# Shaping a nanobody against a Lacticaseibacillus ACT domain

Target, an ACT domain-containing protein from Lacticaseibacillus (possibly a single domain of it): MNVIVSVFGQDRVGIVAAIAAALAKENVNILEITQSIFKGNFTMMISAQLPEDADFATIRDHLQTAAAQLEMTVQMQRQELFDAMHKL

Starting binder, a nanobody (VHH) of 122 residues: QVQLVESGGGVVQAGGSLRLSCAASGSIAGIAMMAWYRQAPGNVRRLVAAIFPEIDDINYEDSVRGRFTISRDNAENTVSLQMNSLKPEDTAIYYCNVLALLKGTSRYKSSWGQGTQVTVSS

The predicted pose of the binder on its target:
């Protein structure tokens, strides 16, 4: 299952590595990351693939908990839902 | 582009050792993760070990903790996996994975090696 992970918060050293570590613990395959920093605000979008045996809600909750410890907000969406929200 | 060169796979007896190596080269501005994954037949590709240089963190799958050691050569963008006390259950294709910041961009890309077979016989 393909997902989009969005990360928001204040820019801090090591955010990409820390989020990558949290995803790796869940066996999530990171495909690509795009990031932007604007006036100290960090945003990052991650294209990723969940394992076939994964529970979406469990991974989302674990990732949100890990991100909160970094003072970041995380959202995880199924790729097809993300695509549907961005169509005319 | 990021290129990965893997080496070190093979066939060993149970209880034996192997060392896998993977060198990353190309347009790399930084490395967020260097990792080894494995895939046994009929299973998903699963993390074995990962190293996160910028935060000094290392992660191991529970089944390999204490037997495998991941290490990184800071000068060469090379990651190694020392595999000791090998068991038949460790038989799989092992893949090197590198998440690297592409030079001149704000993009990280995940790159994969071609895979190397590790076979542990009883």
């Amino acid at each position: 299952m393909n997902v989009i992970v969005s990360v928001f918060g204040q820019d801090r050293v090591g955010i990409v590595a820390a989020i990558a570590a949290a995803l790796a613990k869940e066996n999530v395959n990171i495909l690509e990351i795009t990031q932007s920093i604007f006036k100290g605000n960090f945003t990052m979008m991650i294209s990723a693939q969940l394992p076939e045996d994964a529970d979406f809600a469990t991974i989302r909750d674990h990732l949100q908990t890990a991100a909160a410890q970094l003072e970041m907000t995380v959202q995880m969406q199924r790729q097809e839902l993300f695509d549907a929200m961005h169509k005319l | 582009q990021v290129q990965l060169v893997e080496s070190g796979g093979g066939v060993v007896q149970a209880g034996g050792s192997l060392r896998l190596s993977c060198a990353a080269s190309g347009s790399i501005a930084g490395i967020a993760m260097m990792a080894w994954y494995r895939q046994a037949p009929g299973n998903v590709r699963r993390l074995v070990a990962a190293i996160f240089p910028e935060i000094d963190d290392i992660n191991y799958e529970d089944s390999v903790r204490g037997r495998f050691t991941i290490s990184r050569d800071n000068a060469e963008n090379t990651v190694s996996l020392q595999m000791n006390s090998l068991k038949p259950e460790d038989t799989a294709i092992y893949y090197c994975n590198v998440l690297a910041l592409l030079k001149g961009t704000s993009r990280y890309k995940s790159s994969w090696g071609q895979g190397t077979q590790v076979t542990v016989s009883s």

The site on the target has a helical face, running from V16 to K25, and a strand, running from N29 to Q35. Loop residues such as G14, N27, E52 and D53 border them. The nanobody meets the helix mainly with CDR2 and the strand mainly with CDR3, while its framework reaches the loops. Residues are numbered sequentially along each chain, without an antibody numbering scheme.

Every structure and every verdict on binding here comes from computation, with nothing measured. Each candidate is built on the working design, the best so far, and compared with it.

## CDR3 along the strand

The binder's R107 forms a salt bridge with the target's E32. What happens with R107K?

Result: Binding is predicted to stay about the same, and the working design keeps arginine. Lysine preserves the salt bridge and also packs against E32, so either positive side chain seems to serve.

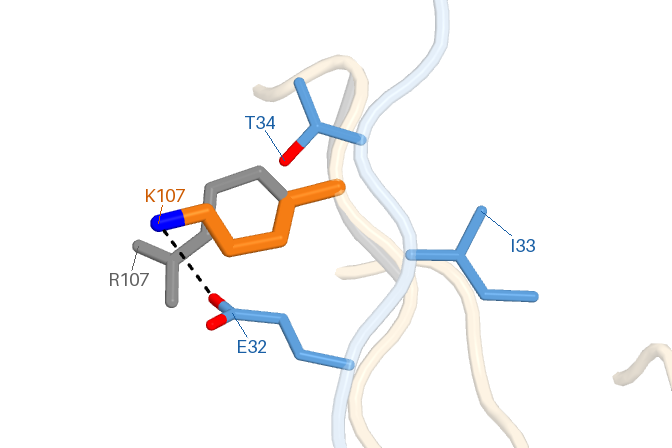
R107K beside the target's E32, I33 and T34, with the old side chain gray, the new one orange and target residues blue. Only one of the repeated predictions is pictured each time, with dashes for its possible hydrogen bonds; some don't hold up in repeat predictions, and the text doesn't count them.

The binder's S106 makes a backbone-to-backbone hydrogen bond with the target's Q35. How does S106G fare?

Result: No real change in binding is predicted, so serine stays. Glycine only grazes Q35, which suggests that this hydrogen bond contributes little here.

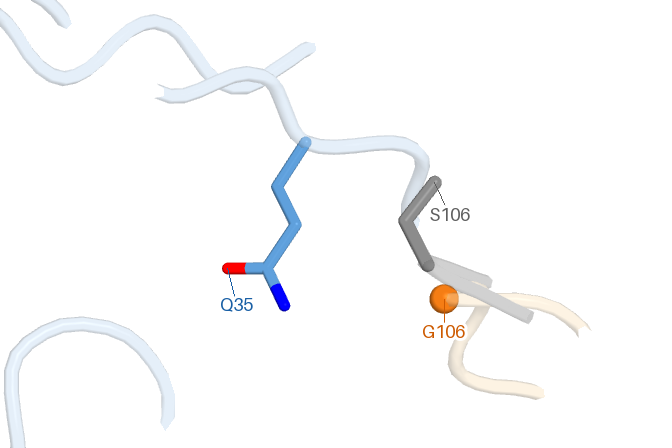
S106G next to the target's Q35.

The binder's K109 just brushes the target's L31. What does the hydrophobic replacement K109L do?

Result: Predicted binding holds level, and the mutation is set aside. Leucine hardly reaches L31 either, although the binder's R107 gains packing on the target's E32. A side chain so loosely engaged probably has little influence.

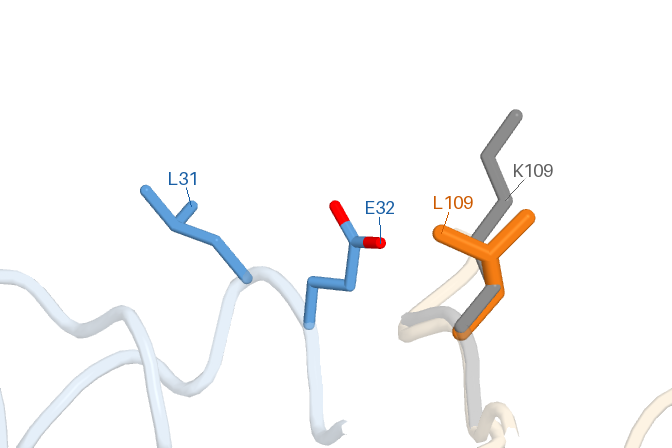
K109L with the target's L31 and E32.

## CDR1 and CDR2 at the helix

In CDR1, the binder's A32 lies at the limit of contact with the target's V16 and A17. What follows from A32V?

Result: The mutation is predicted to improve binding, and it enters the working design. Valine packs on both residues, its extra methyl groups probably filling space against this nonpolar surface. Elsewhere, the binder's Y108 gains packing and a hydrogen bond with the target's Q35.

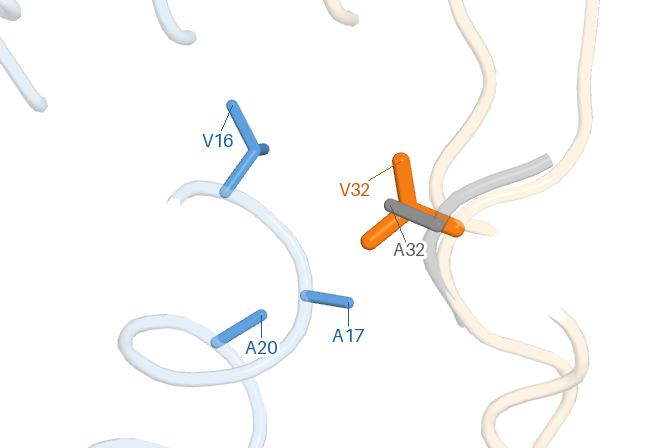
A32V facing the target's V16, A17 and A20.

In CDR2, the binder's D57 scarcely meets the target's A21. Does the longer acid in D57E make a difference?

Result: The prediction is essentially unchanged, and aspartate remains. Glutamate reaches the target's K25 and forms a salt bridge. Exposed charge pairs often gain little over their interactions with water, which may be the case here.

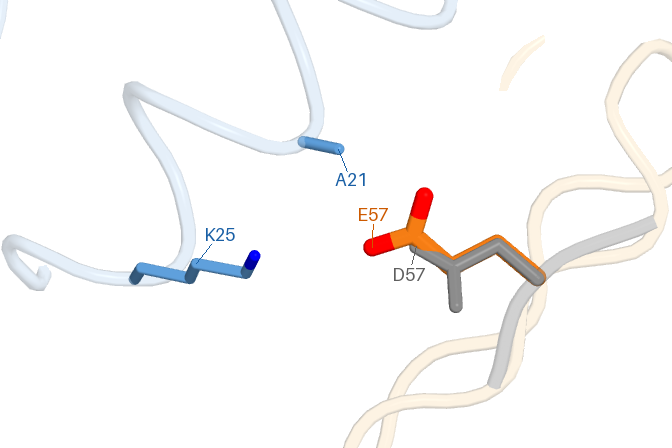
D57E near the target's A21 and K25.

The binder's M33 has only a glancing contact with the target's A24. What about M33Y?

Result: This candidate is predicted to bind about as well as the working design, which keeps methionine. Tyrosine packs on the target's A20, but the binder's L99 loses its packing on the target's I33. The gain and loss may cancel.

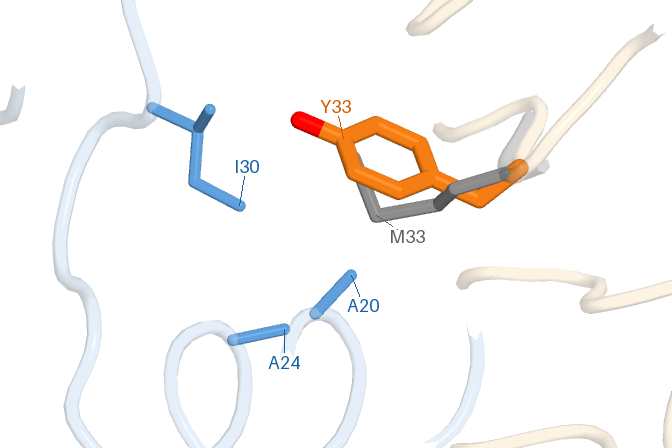
M33Y with the target's A20, A24 and I30.

The binder's E54 lightly touches the target's G14 and A17. How does an aromatic ring do there, in E54Y?

Result: It is predicted to impair binding and is dropped. Tyrosine merely skims A17, so its ring finds no real packing. Such faint contacts, before and after, do not explain the decline.

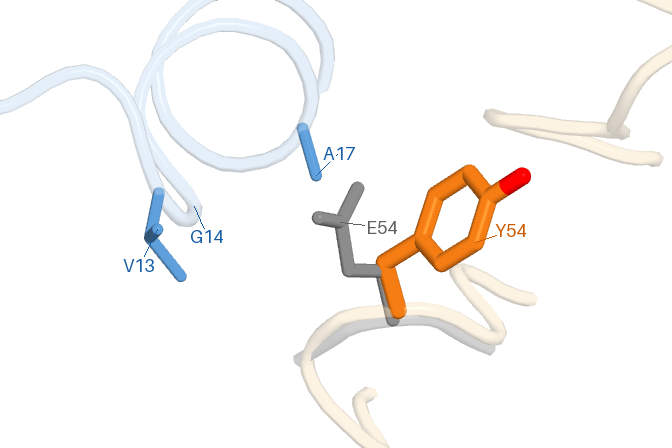
E54Y near the target's V13, G14 and A17.

## Around the target's I30 and I33

The binder's L99, in CDR3, packs on the target's I30 and I33. What is the effect of L99M?

Result: Methionine is predicted to impair binding severely, so leucine stays. The new side chain touches the same isoleucines, and the contacts alone cannot account for the loss. One possibility is that branched leucine fits them more snugly than a flexible, unbranched chain.

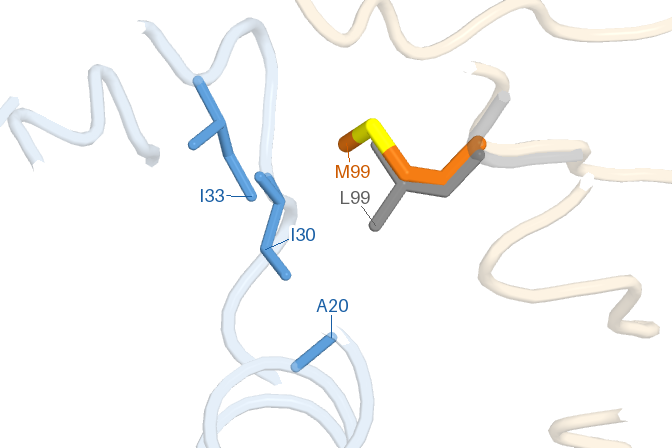
L99M with the target's A20, I30 and I33.

The binder's S110 hydrogen-bonds to the backbone of the target's I30, pairs backbone to backbone with L31, and packs on L31. Where does S110R lead?

Result: A large loss of binding is predicted, and the candidate is discarded. Arginine keeps the bond to I30, packs on it and hydrogen-bonds to the target's N29, but the backbone pairing with L31 disappears. The binder's R46 and L47 lose their contacts with the target's N27, and L99 comes off I30, though D57 gains a salt bridge to the target's K25. The long side chain probably disturbs how CDR3 sits against the strand.

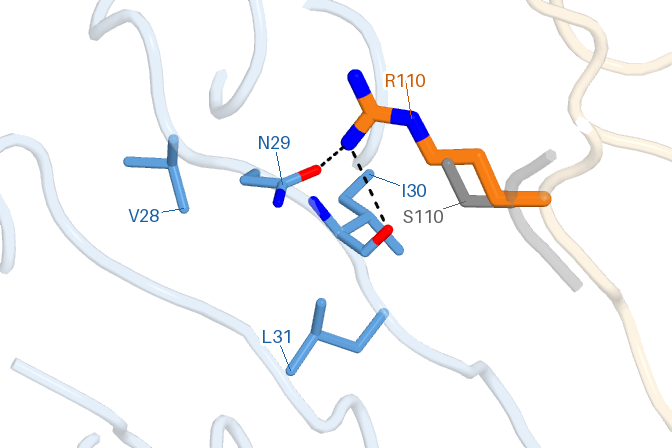
S110R with the target's V28, N29, I30 and L31.

The binder's F52 packs on the target's A20 and A21, L99 packs on I30 and I33, and R107 pairs with E32. How does F52L+L99F+R107Y compare?

Result: Together these mutations are predicted to impair binding greatly, and none is kept. L52 packs on the target's A17 and A21, F99 adds A20 to its isoleucine contacts, and Y107 loses the salt bridge. The binder's M33 gains packing on the target's A24, while S106 loses its backbone bond to Q35. Crowding at 99 or the missing charge could matter, but this candidate cannot separate the causes.

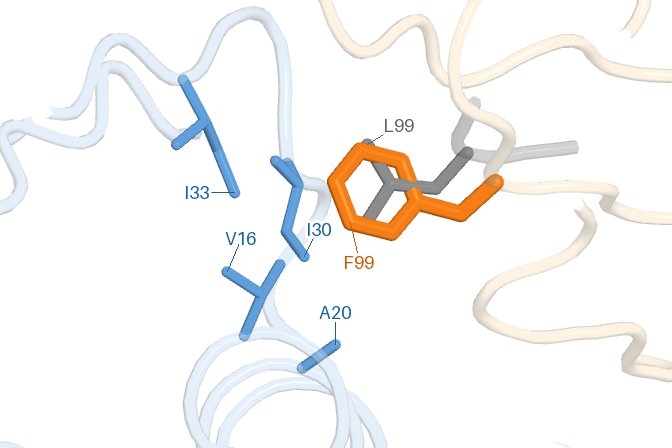
L99F with the target's V16, A20, I30 and I33.

The binder's S110 still holds the backbone of the target's I30 and L31. What does S110F bring?

Result: Predicted binding falls steeply, and serine stays. Phenylalanine packs on the target's I30 and I33, but the hydrogen bonds at 110 vanish and the pose shifts. The binder's R46 and L47 let go of the target's N27, and R46 loses a salt bridge to D53. CDR2 and its neighbour N59 gain contacts with the target's A24 and K25, apparently too little to make up for the displacement.

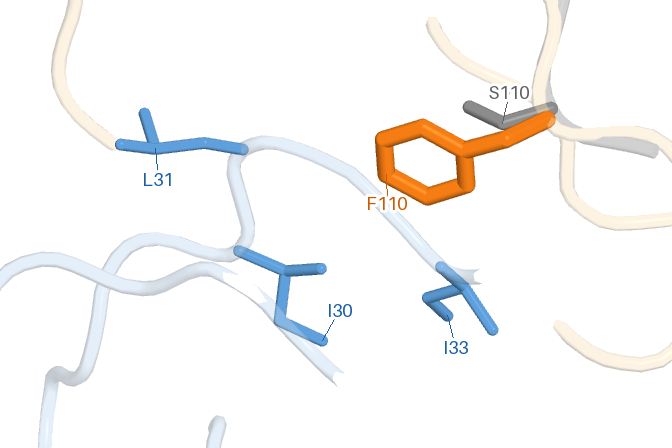
S110F with the target's I30, L31 and I33, the old binder laid onto the new pose.

## The helix and the surface beside it

The binder's F52 rests on the target's A20 and A21. What happens with F52M alone?

Result: Methionine is predicted to improve binding and joins the working design. It packs on the target's A17 and A21, while the binder's M33 now packs on A20 and A24, and V44 gains contact with D53. Removing the rigid ring may let both methionines settle onto the alanine-rich helix.

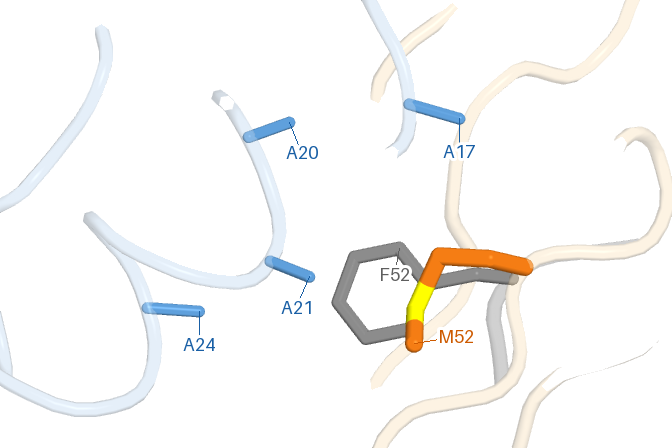
F52M against the target's A17, A20, A21 and A24.

The binder's I55 packs on the target's G14 and A17, and L99 on I30 and I33. The binder's Y108 packs on the target's V16, I33 and Q35, and hydrogen-bonds to Q35 and the I33 backbone. What comes of I55D+L99Y+Y108V?

Result: The combination is predicted to impair binding drastically and is rejected. No reliable pose emerges, so new contacts cannot be described. Placing a charge by nonpolar surface, enlarging 99 and shrinking 108 could each do harm, and none can be singled out.

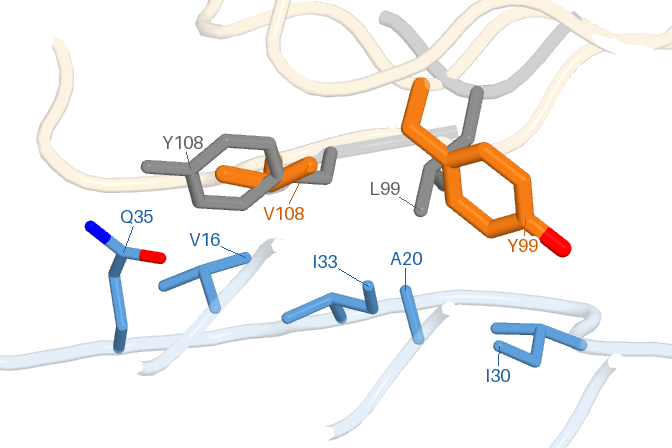
Y108V and L99Y with the target's V16, A20, I30, I33 and Q35.

## Backbone contacts along the strand

With M52 in place, the binder's S110 packs on and hydrogen-bonds to the target's I30 and L31. How does S110F fare in this setting?

Result: It is again predicted to impair binding heavily and is left out. The ring packs on the target's I30 and I33 at the expense of the hydrogen bonds. The binder's M33, I55 and L99 lose packing on the target's A20, G14 and I30, respectively, suggesting that bulk here unsettles the wider interface.

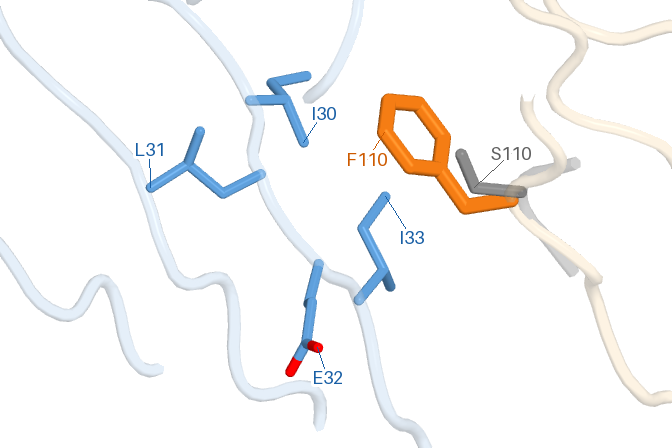
S110F with the target's I30, L31, E32 and I33, the old binder laid onto the new pose.

The binder's S106 now only skirts the target's I33, T34 and Q35, R107 pairs with E32, and S110 bonds to I30 and L31. What does S106N+R107K+S110G do?

Result: The trio is predicted to improve binding and becomes the working design. N106 hydrogen-bonds to the Q35 backbone through both its own backbone and its side chain. K107 keeps the salt bridge, and G110 retains only the backbone pairing with L31. CDR3 may lie more neatly along the strand, but no single mutation can take the credit, and R107K alone made no predicted difference earlier.

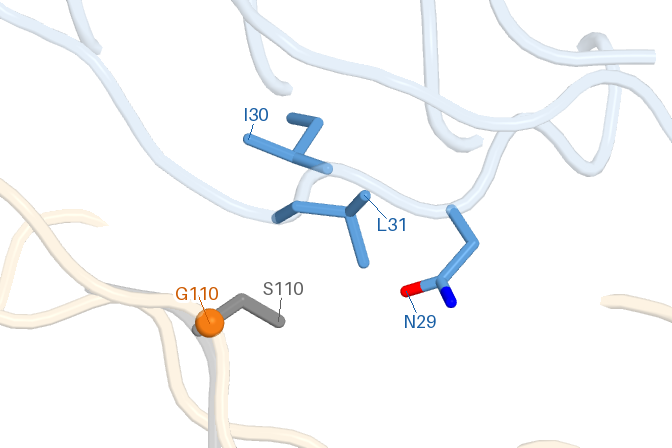
S110G beside the target's N29, I30 and L31.

The binder's G110 pairs with the backbone of the target's L31. What changes with G110N?

Result: Asparagine is predicted to impair binding, so glycine stays. N110 packs on the target's I30 and bonds to its backbone, but loses the L31 pairing, as arginine and phenylalanine did. The binder's V44, L99 and W112 also lose packing on the target's D53, I30 and N29, respectively. The position seems to need a residue small enough to let the backbones meet.

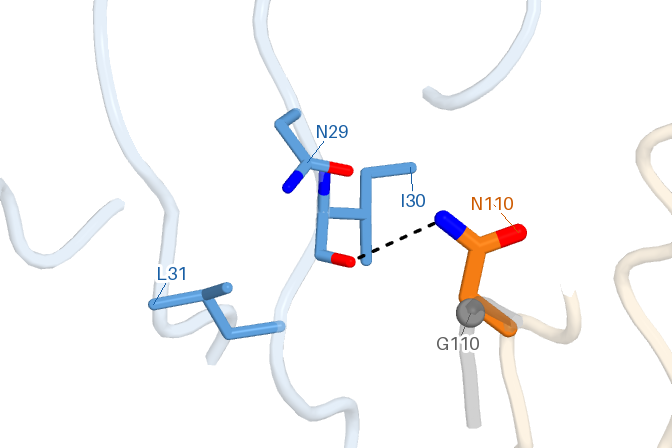
G110N beside the target's N29, I30 and L31.

## What the target wants

The best design carries A32V+F52M+S106N+R107K+S110G. It is predicted to bind far better than the starting nanobody, with a confidently modelled interface.

Final sequence: QVQLVESGGGVVQAGGSLRLSCAASGSIAGIVMMAWYRQAPGNVRRLVAAIMPEIDDINYEDSVRGRFTISRDNAENTVSLQMNSLKPEDTAIYYCNVLALLKGTNKYKGSWGQGTQVTVSS

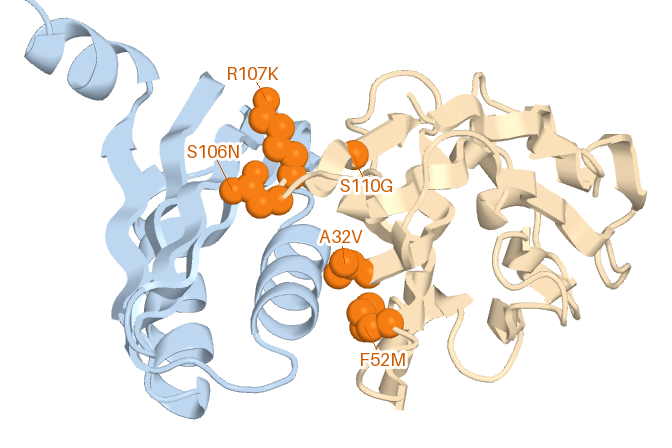
The whole final complex, with the target pale blue, the binder pale orange and side chains that differ from the start as orange spheres.

On the target's helix, the predictions favor moderately sized nonpolar side chains: the binder's V32 on V16 and A17, and M52 on A17 and A21, with M33 and I55 packing alongside.

Along the target's strand, they favor leucine at binder position 99 against I30 and I33, and glycine or serine at 110 to preserve backbone pairing with L31. The best design also has N106 bonded to the target's Q35, a positive charge at 107 facing E32, and Y108 spanning V16, I33 and Q35. Its framework residues V44, R46, L47 and W112, which were never varied, cover the target's A24, N27, N29 and D53.

The predictions argue against larger residues at binder position 110, tyrosine at 54, and replacing L99, where even methionine fares poorly. They give little reward for an extra peripheral salt bridge, and they disfavor new side-chain contacts that cost the backbone pairing with the target's L31.